Nanobody mutations against a C_GCAxxG_C_C family redox protein

The target is a C_GCAxxG_C_C family redox protein from Bacillota: MENTTRAEQAVEYKRKCNCAQAVLLAFAPELGKSKEELMAVSSGFGSGMGGMEGTCGAFCGAVMALGMLNKSDKPSKMIAKDMMQEFKEMSGATICGDLKGIKTGKMLCSCDDCVRHGVEVLEKRLAEL

The starting binder is a nanobody (VHH): EVQLLESGGGEVQPGGSLRLSCAASGFTVSDDWMHWYRQAPGKQREWVSTIDDDGGTLYAESVKGRFTISRDNAKNTLYLQMSSLRAEDTAVYYCARVLNSGPPEIVWGQGTLVTVKP

Predicted structure:
């Protein structure tokens, strides 16, 4: 009987799938979608949409989950805007290649921590809804 | 202790090929993002190629179509297959590991010299 947080569960999923898939799967109980559907919809977001030039896949996974879970009158894009600012403060950047320090040689945030941060910023916003 | 040991460098004629190896110890190469960088004399170190933990590959524009990054998980080794080599590829080549957890850190190897003769 392990006491595993959702963030740590997402990190465990990351061992077998991309960052976006990992974050999205960690919310699967609440999403009511099959694993196959969740894996498919998030599959193209890993590694900054395959080229490290895109937004962090972990954050994209959190935004996909947000869109499915938001039952409030507040537009999901406005919630995501706040989430992105918080994610950037926690992680140091939003773009995959910047987080990994590809061009600079200075990593800002590990993949596992980006996954944790994506889960945490979404959980915080969901608790407020 | 994490170590990265490059080998396979040497002298080659223009248009030639080399395969660089980076033997890893203290971690599993498939668990992390692995990179090749290079540094020509008098220049800043530049990114060459990346293989992510899902096996996705990326290349700097200057090497696309000529270099291939790969890994052999059984040997815990990262490779860079270089072909169609040009004088501008002359550099010390470094492999690098980007840690998946803990403080943000890049681990560097010692480097292996590639010289493409004029």
């Amino acid at each position: 009987m392990e006491n595993t947080t959702r963030a740590e569960q997402a990190v465990e999923y990351k061992r077998k799938c991309n960052c976006a898939q990992a974050v999205l799967l960690a919310f699967a109980p609440e999403l009511g979608k099959s694993k196959e559907e969740l894996m498919a919809v998030s599959s193209g977001f890993g590694s900054g949409m395959g080229g490290m030039e895109g937004t962090c896949g972990a954050f994209c996974g959190a935004v996909m989950a947000l869109g499915m879970l938001n039952k409030s009158d507040k537009p999901s894009k406005m919630i995501a805007k706040d989430m992105m600012q918080e994610f950037k403060e926690m992680s140091g950047a939003t773009i995959c290649g910047d987080l990994k320090g590809i061009k600079t040689g200075k990593m800002l945030c590990s993949c596992d921590d980006c996954v944790r941060h994506g889960v945490e910023v979404l959980e915080k916003r969901l608790a407020e809804l | 202790e994490v170590q990265l040991l490059e080998s396979g460098g040497g002298e080659v004629q223009p248009g030639g090929s080399l395969r660089l190896s980076c033997a890893a110890s203290g971690f599993t190469v498939s668990d992390d993002w692995m990179h090749w960088y290079r540094q020509a004399p008098g220049k800043q170190r530049e990114w060459v190629s990346t293989i992510d933990d899902d096996g996705g590959t990326l290349y700097a524009e200057s090497v696309k179509g000529r270099f291939t990054i790969s890994r052999d998980n059984a040997k815990n080794t990262l490779y860079l297959q270089m072909s169609s080599l040009r004088a501008e590829d002359t550099a010390v080549y470094y492999c690098a590991r980007v840690l998946n957890s803990g403080p943000p850190e890049i681990v560097w190897g010692q480097g292996t010299l590639v010289t493409v003769k004029p």

The site on the target combines helical residues, including K14, K100, I102, C111 and D112, with loops around C17, from S47 to M52 and from G105 to S110. The nanobody's CDR3 lies along the G105 to D112 stretch, CDR2 meets K14, S47, G51 and M52, and the framework touches I102. In CDR1, W33 reaches from the target's S47 and M52 across to C96, K100 and C111.

Residues are numbered sequentially along each chain, not by an antibody scheme. All structures and binding effects here come from computation, and none has been measured.

What happens with P104F, which puts an aromatic ring in place of a CDR3 proline resting against the target's M107 and L108?

Result: The mutation is predicted to be harmful, and P104 stays. The complex cannot be modelled reliably, so the new contacts are unknown. The ring may be too bulky for this spot.

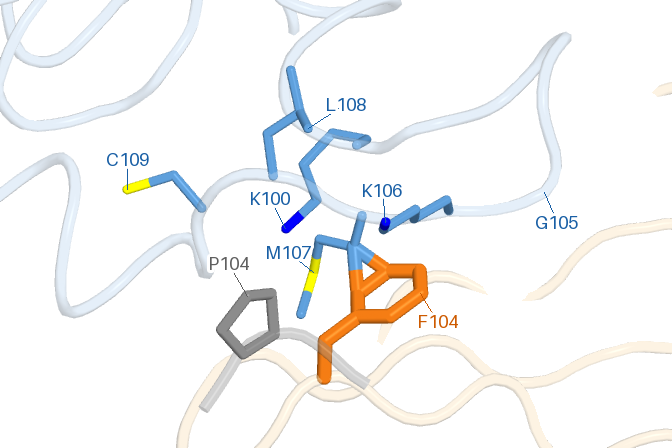
P104F, with the old side chain in gray, the new one in orange, and target residues K100 and G105 to C109 in blue. Only one of the repeated predictions is pictured each time, with dashes for its possible hydrogen bonds; a bond that most other predictions lack is treated as absent in the text.

How does the binder fare with the charged pair L58E and P104K? L58 in CDR2 lies against the target's G51 and M52, and P104 against M107 and L108.

Result: This design is disfavored by the calculation, leaving the start as the best design so far. No dependable binding arrangement emerges. Putting a charge against either methionine could be costly, but the two effects cannot be separated.

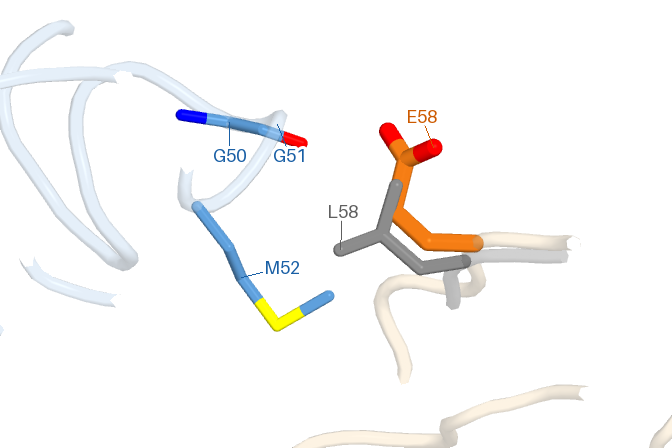
L58E beside target residues G50, G51 and M52.

What about L99S together with P104L? Both are in CDR3, where L99 only grazes the target's M107 and S110, while P104 sits against M107 and L108.

Result: The pair is expected to enhance affinity, and both mutations are carried forward. S99 remains on the fringe, whereas L104 keeps the proline's partners and adds the target's C109. The binder's W33 loses contact with C111. Leucine's longer nonpolar reach is a plausible explanation, though L99S may contribute too.

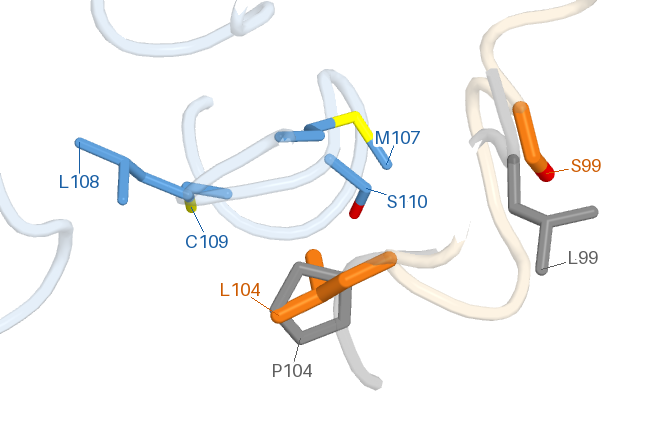
P104L and L99S with target residues M107, L108, C109 and S110.

What do the longer CDR3 side chains of S99M and N100R do? S99 brushes the target's M107 and S110, while N100 rests against C111 and forms backbone hydrogen bonds with S110, C111 and D112.

Result: Together they are expected to hurt, and neither is kept. M99 stays peripheral, and the binder's L104 gains contact with S110. R100 preserves the backbone bonds but now leans on the target's R15 instead of C111. Repulsion between the two arginines is a likely cost.

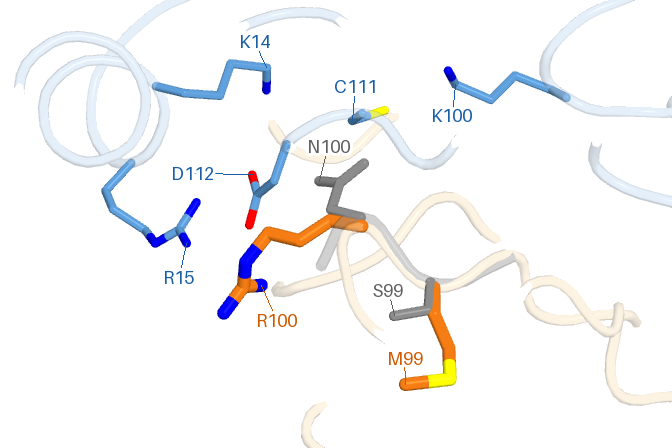
N100R and S99M with target residues K14, R15, K100, C111 and D112.

Suppose CDR3 takes S101Y and I106S. S101 contacts the target's D112 and I106 contacts G105, so what follows from enlarging one and shrinking the other?

Result: The combination is predicted to be very harmful and is dropped. The binder's placement is too uncertain to read contacts from. Tyrosine might crowd D112, or serine might cover G105 poorly, but neither can be singled out.

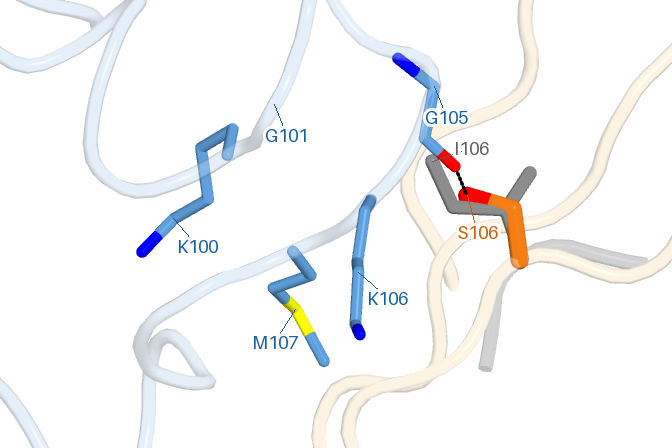
I106S among target residues K100, G101, G105, K106 and M107.

How do G102K and L104N compare with the best design so far? In CDR3, G102 hardly reaches the target's S110, and L104 nestles against M107, L108 and C109.

Result: They are expected to reduce affinity, so G102 and L104 remain. K102 only skims the target's M107 and S110, and N104 retains just faint contact with M107 and L108. Asparagine is close to leucine in size, which suggests that its polar amide suits this greasy patch poorly, although the lysine may share the blame.

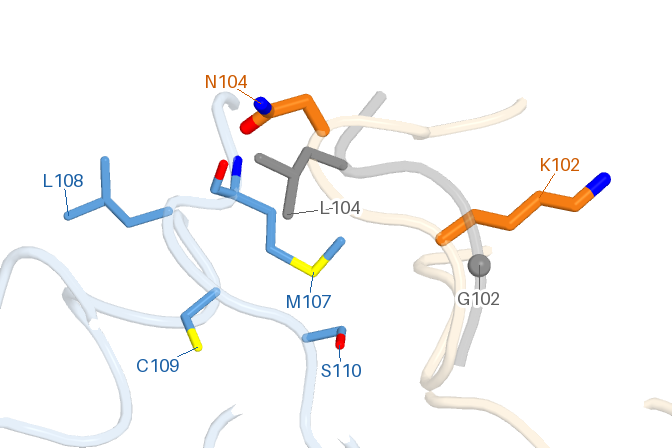
L104N and G102K alongside target residues M107 to S110.

What does L58K do on its own, replacing the CDR2 leucine that covers the target's G51 and M52?

Result: The calculation disfavors it, and L58 is retained. Lysine keeps both contacts, hydrogen-bonds to the G51 backbone and forms a salt bridge with the target's E53. Elsewhere in the binder, W33 regains C111 and W47 loses a contact with M52. The added bonds do not account for the outcome, and they may fail to repay the cost of stripping water from a charge.

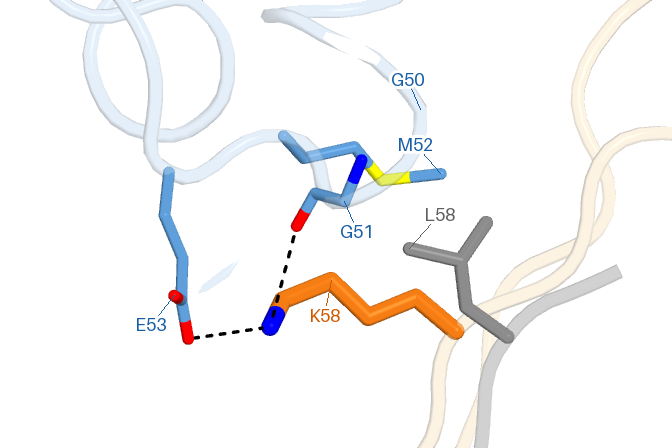
L58K with target residues G50, G51, M52 and E53.

And I106F, at the CDR3 position where isoleucine touches the target's G105?

Result: This mutation is predicted to be helpful and joins the best design so far. F106 lies against both G105 and the target's K106. Glycine leaves the backbone accessible, and a flat ring probably covers it and the neighboring lysine better than a branched side chain can.

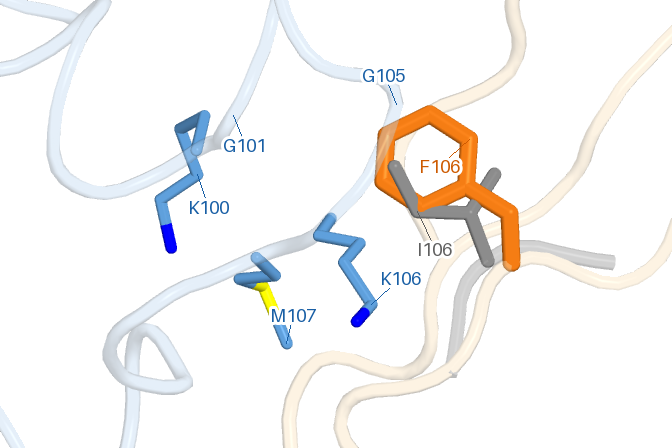
I106F with target residues K100, G101, G105, K106 and M107.

What if L104S is combined with a return to isoleucine, F106I? The binder's L104 contacts M107, L108 and C109, and its F106 contacts G105 and K106.

Result: Affinity is expected to be sharply reduced, and both mutations are discarded. S104 holds only the target's M107, I106 holds only G105, and the binder's S101 loses D112. Isoleucine has already ranked below phenylalanine here, and the small polar serine probably deepens the loss along the same target loop.

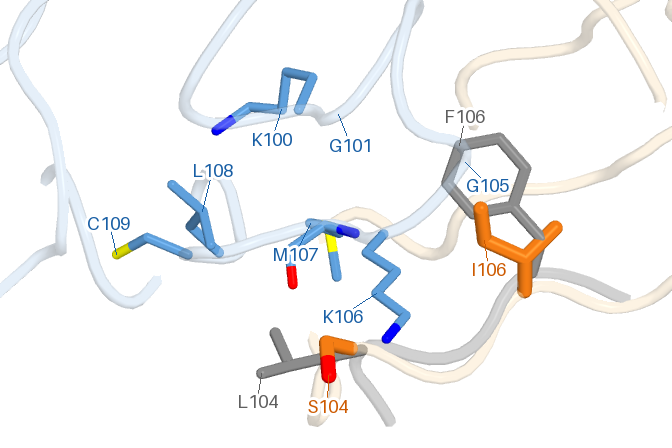
F106I and L104S with target residues K100, G101 and G105 to C109.

How does the nonpolar swap L104V turn out, given that leucine spans the target's M107, L108 and C109?

Result: Valine is expected to hurt, so leucine stays. V104 reaches M107 alone. Since nothing else is mutated, this suggests that the position needs length as well as nonpolar character.

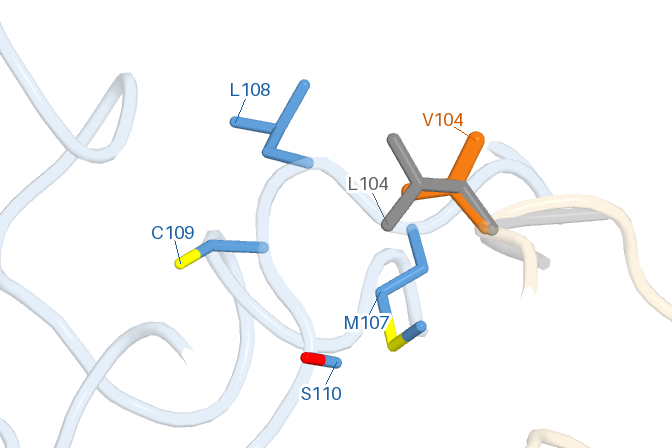
L104V next to target residues M107, L108, C109 and S110.

What comes of T50I and D52S in CDR2? T50 makes only glancing contact with the target's M52 and I102, and D52 hydrogen-bonds to S47.

Result: The pair is disfavored by the calculation and set aside. I50 presses more closely on M52 and I102, and S52 keeps the bond to S47. Elsewhere in the binder, H35 gains contact with I102 and D54 bonds to S47, while W47 loses M52. These contacts offer no clear explanation.

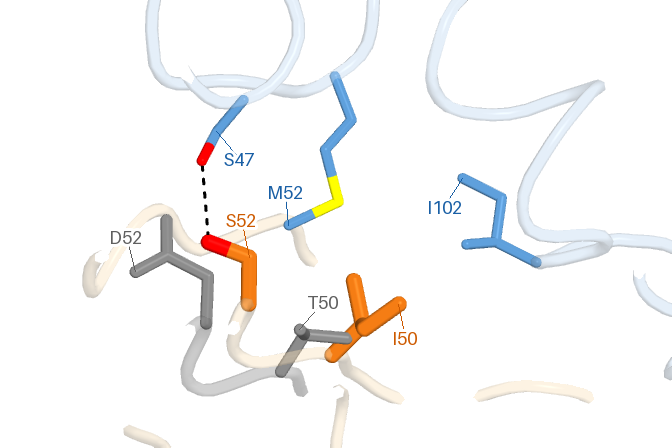
T50I and D52S with target residues S47, M52 and I102.

What is the effect of L104G, which removes the CDR3 side chain lying across the target's M107, L108 and C109?

Result: Glycine is predicted to be harmful and is not adopted. Only a faint touch on M107 survives. The likely cost is lost nonpolar contact, perhaps along with a more flexible CDR3.

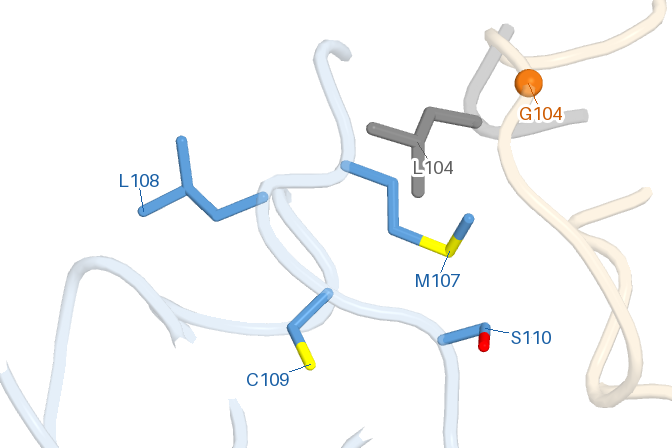
L104G with target residues M107 to S110.

How does T50Y fare, placing a large ring where the CDR2 threonine just brushes the target's M52 and I102?

Result: It is expected to reduce affinity, and T50 remains. Tyrosine hydrogen-bonds to the backbone of the target's G50 and lies against M52. The binder's F106 gains K100, but its L58 loses M52. Both designs with a larger residue at position 50 cost a neighbor its contact with M52, so crowding is a possible cause.

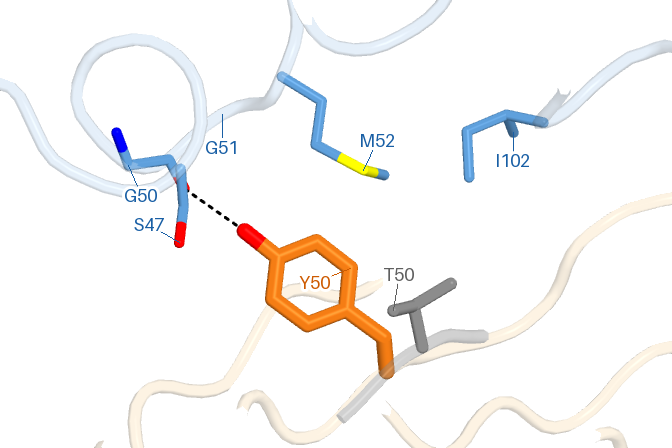
T50Y amid target residues S47, G50, G51, M52 and I102.

What happens when D54Q is paired with V98S? D54 in CDR2 scarcely meets the target's C17 and N18, and V98 in CDR3 rests against M107.

Result: This design is favored by the calculation, and both mutations are kept. Q54 settles against C17 and N18 and hydrogen-bonds to the C17 backbone, while S98 still contacts M107. The binder's E105 gains a salt bridge with the target's K106, and its F106 gains a backbone-to-backbone hydrogen bond with G105. Glutamine is longer than aspartate and can donate a hydrogen bond, and serine may let CDR3 sit closer. Either or both could supply the benefit.

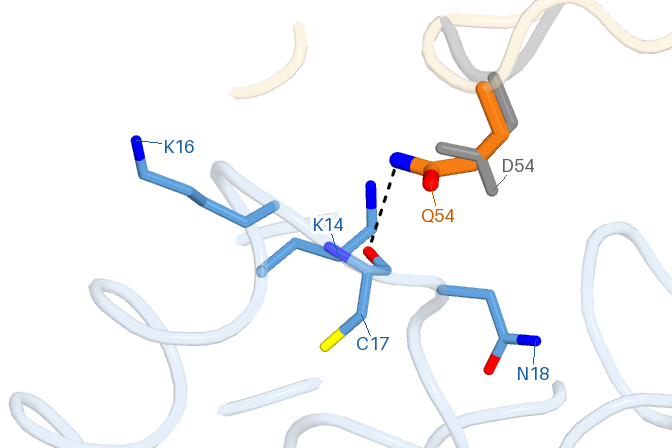
D54Q with target residues K14, K16, C17 and N18.

What about exchanging two aromatics for small polar residues, W33S and F106T? W33 in CDR1 contacts the target's S47, M52, K100 and C111, while F106 covers G105 and K106 and bonds to the G105 backbone.

Result: The changes are expected to hurt greatly, and neither is carried forward. S33 only grazes K100, and T106 hydrogen-bonds to the G105 backbone without the ring's packing. The binder's N100 gains packing against C111, but S101 loses D112, L104 loses a backbone bond with M107, and E105 no longer lies against K106. Lost aromatic surface probably explains the drop, though each mutation's share is unknown.

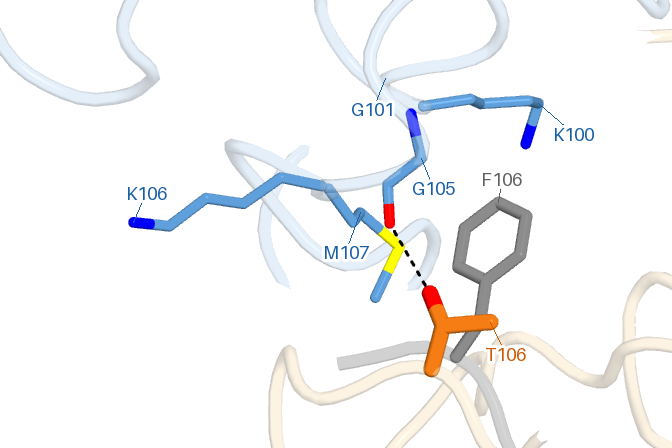
F106T with target residues K100, G101, G105, K106 and M107.

The best design overall carries D54Q, V98S, L99S, P104L and I106F. Its interface is modelled with confidence, and the calculation favors it over the start by a wide margin.

Its sequence is: EVQLLESGGGEVQPGGSLRLSCAASGFTVSDDWMHWYRQAPGKQREWVSTIDDQGGTLYAESVKGRFTISRDNAKNTLYLQMSSLRAEDTAVYYCARSSNSGPLEFVWGQGTLVTVKP

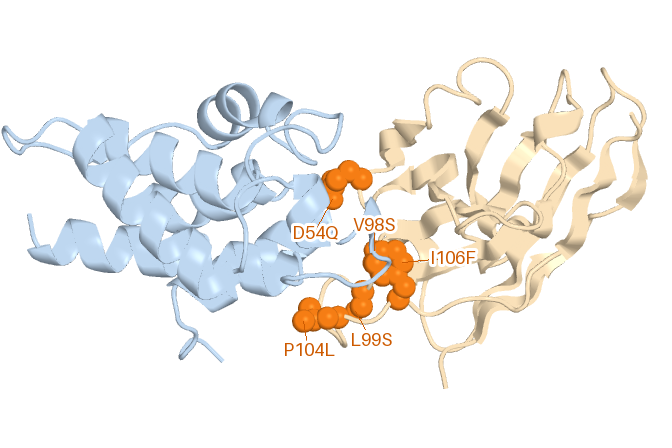
The whole final complex, with the target in pale blue, the binder in pale orange and the side chains that differ from the start as orange spheres.

What, then, does this target want from a binder? The predictions favor a CDR3 that follows the target's G105 to D112 stretch, with backbone hydrogen bonds from binder positions 100, 104 and 106. The clearest preferences are leucine at 104, long enough to span M107, L108 and C109, and a phenylalanine ring at 106 over G105 and K106. Glutamine at 54 and serines at 98 and 99 are also favored, though each only as part of a pair.

The rest of the modelled interface relies on the binder's broad W33 ring, nonpolar W47 and L58 around the target's M52, and polar links from Y37 to the I102 backbone, D52 to S47 and D53 to K14. Of these, Y37, W47 and D53 are never varied, so their roles are inferred from contacts alone.

The predictions argue against shorter residues or phenylalanine at binder position 104, a charge at 58 and added bulk at 50. With less certainty, because the mutations come in pairs, they also disfavor polar residues at 104, small polar residues at 33 and 106, and arginine at 100 beside the target's R15. Extra hydrogen bonds or a salt bridge do not by themselves improve predicted affinity, particularly when existing nonpolar contact is lost.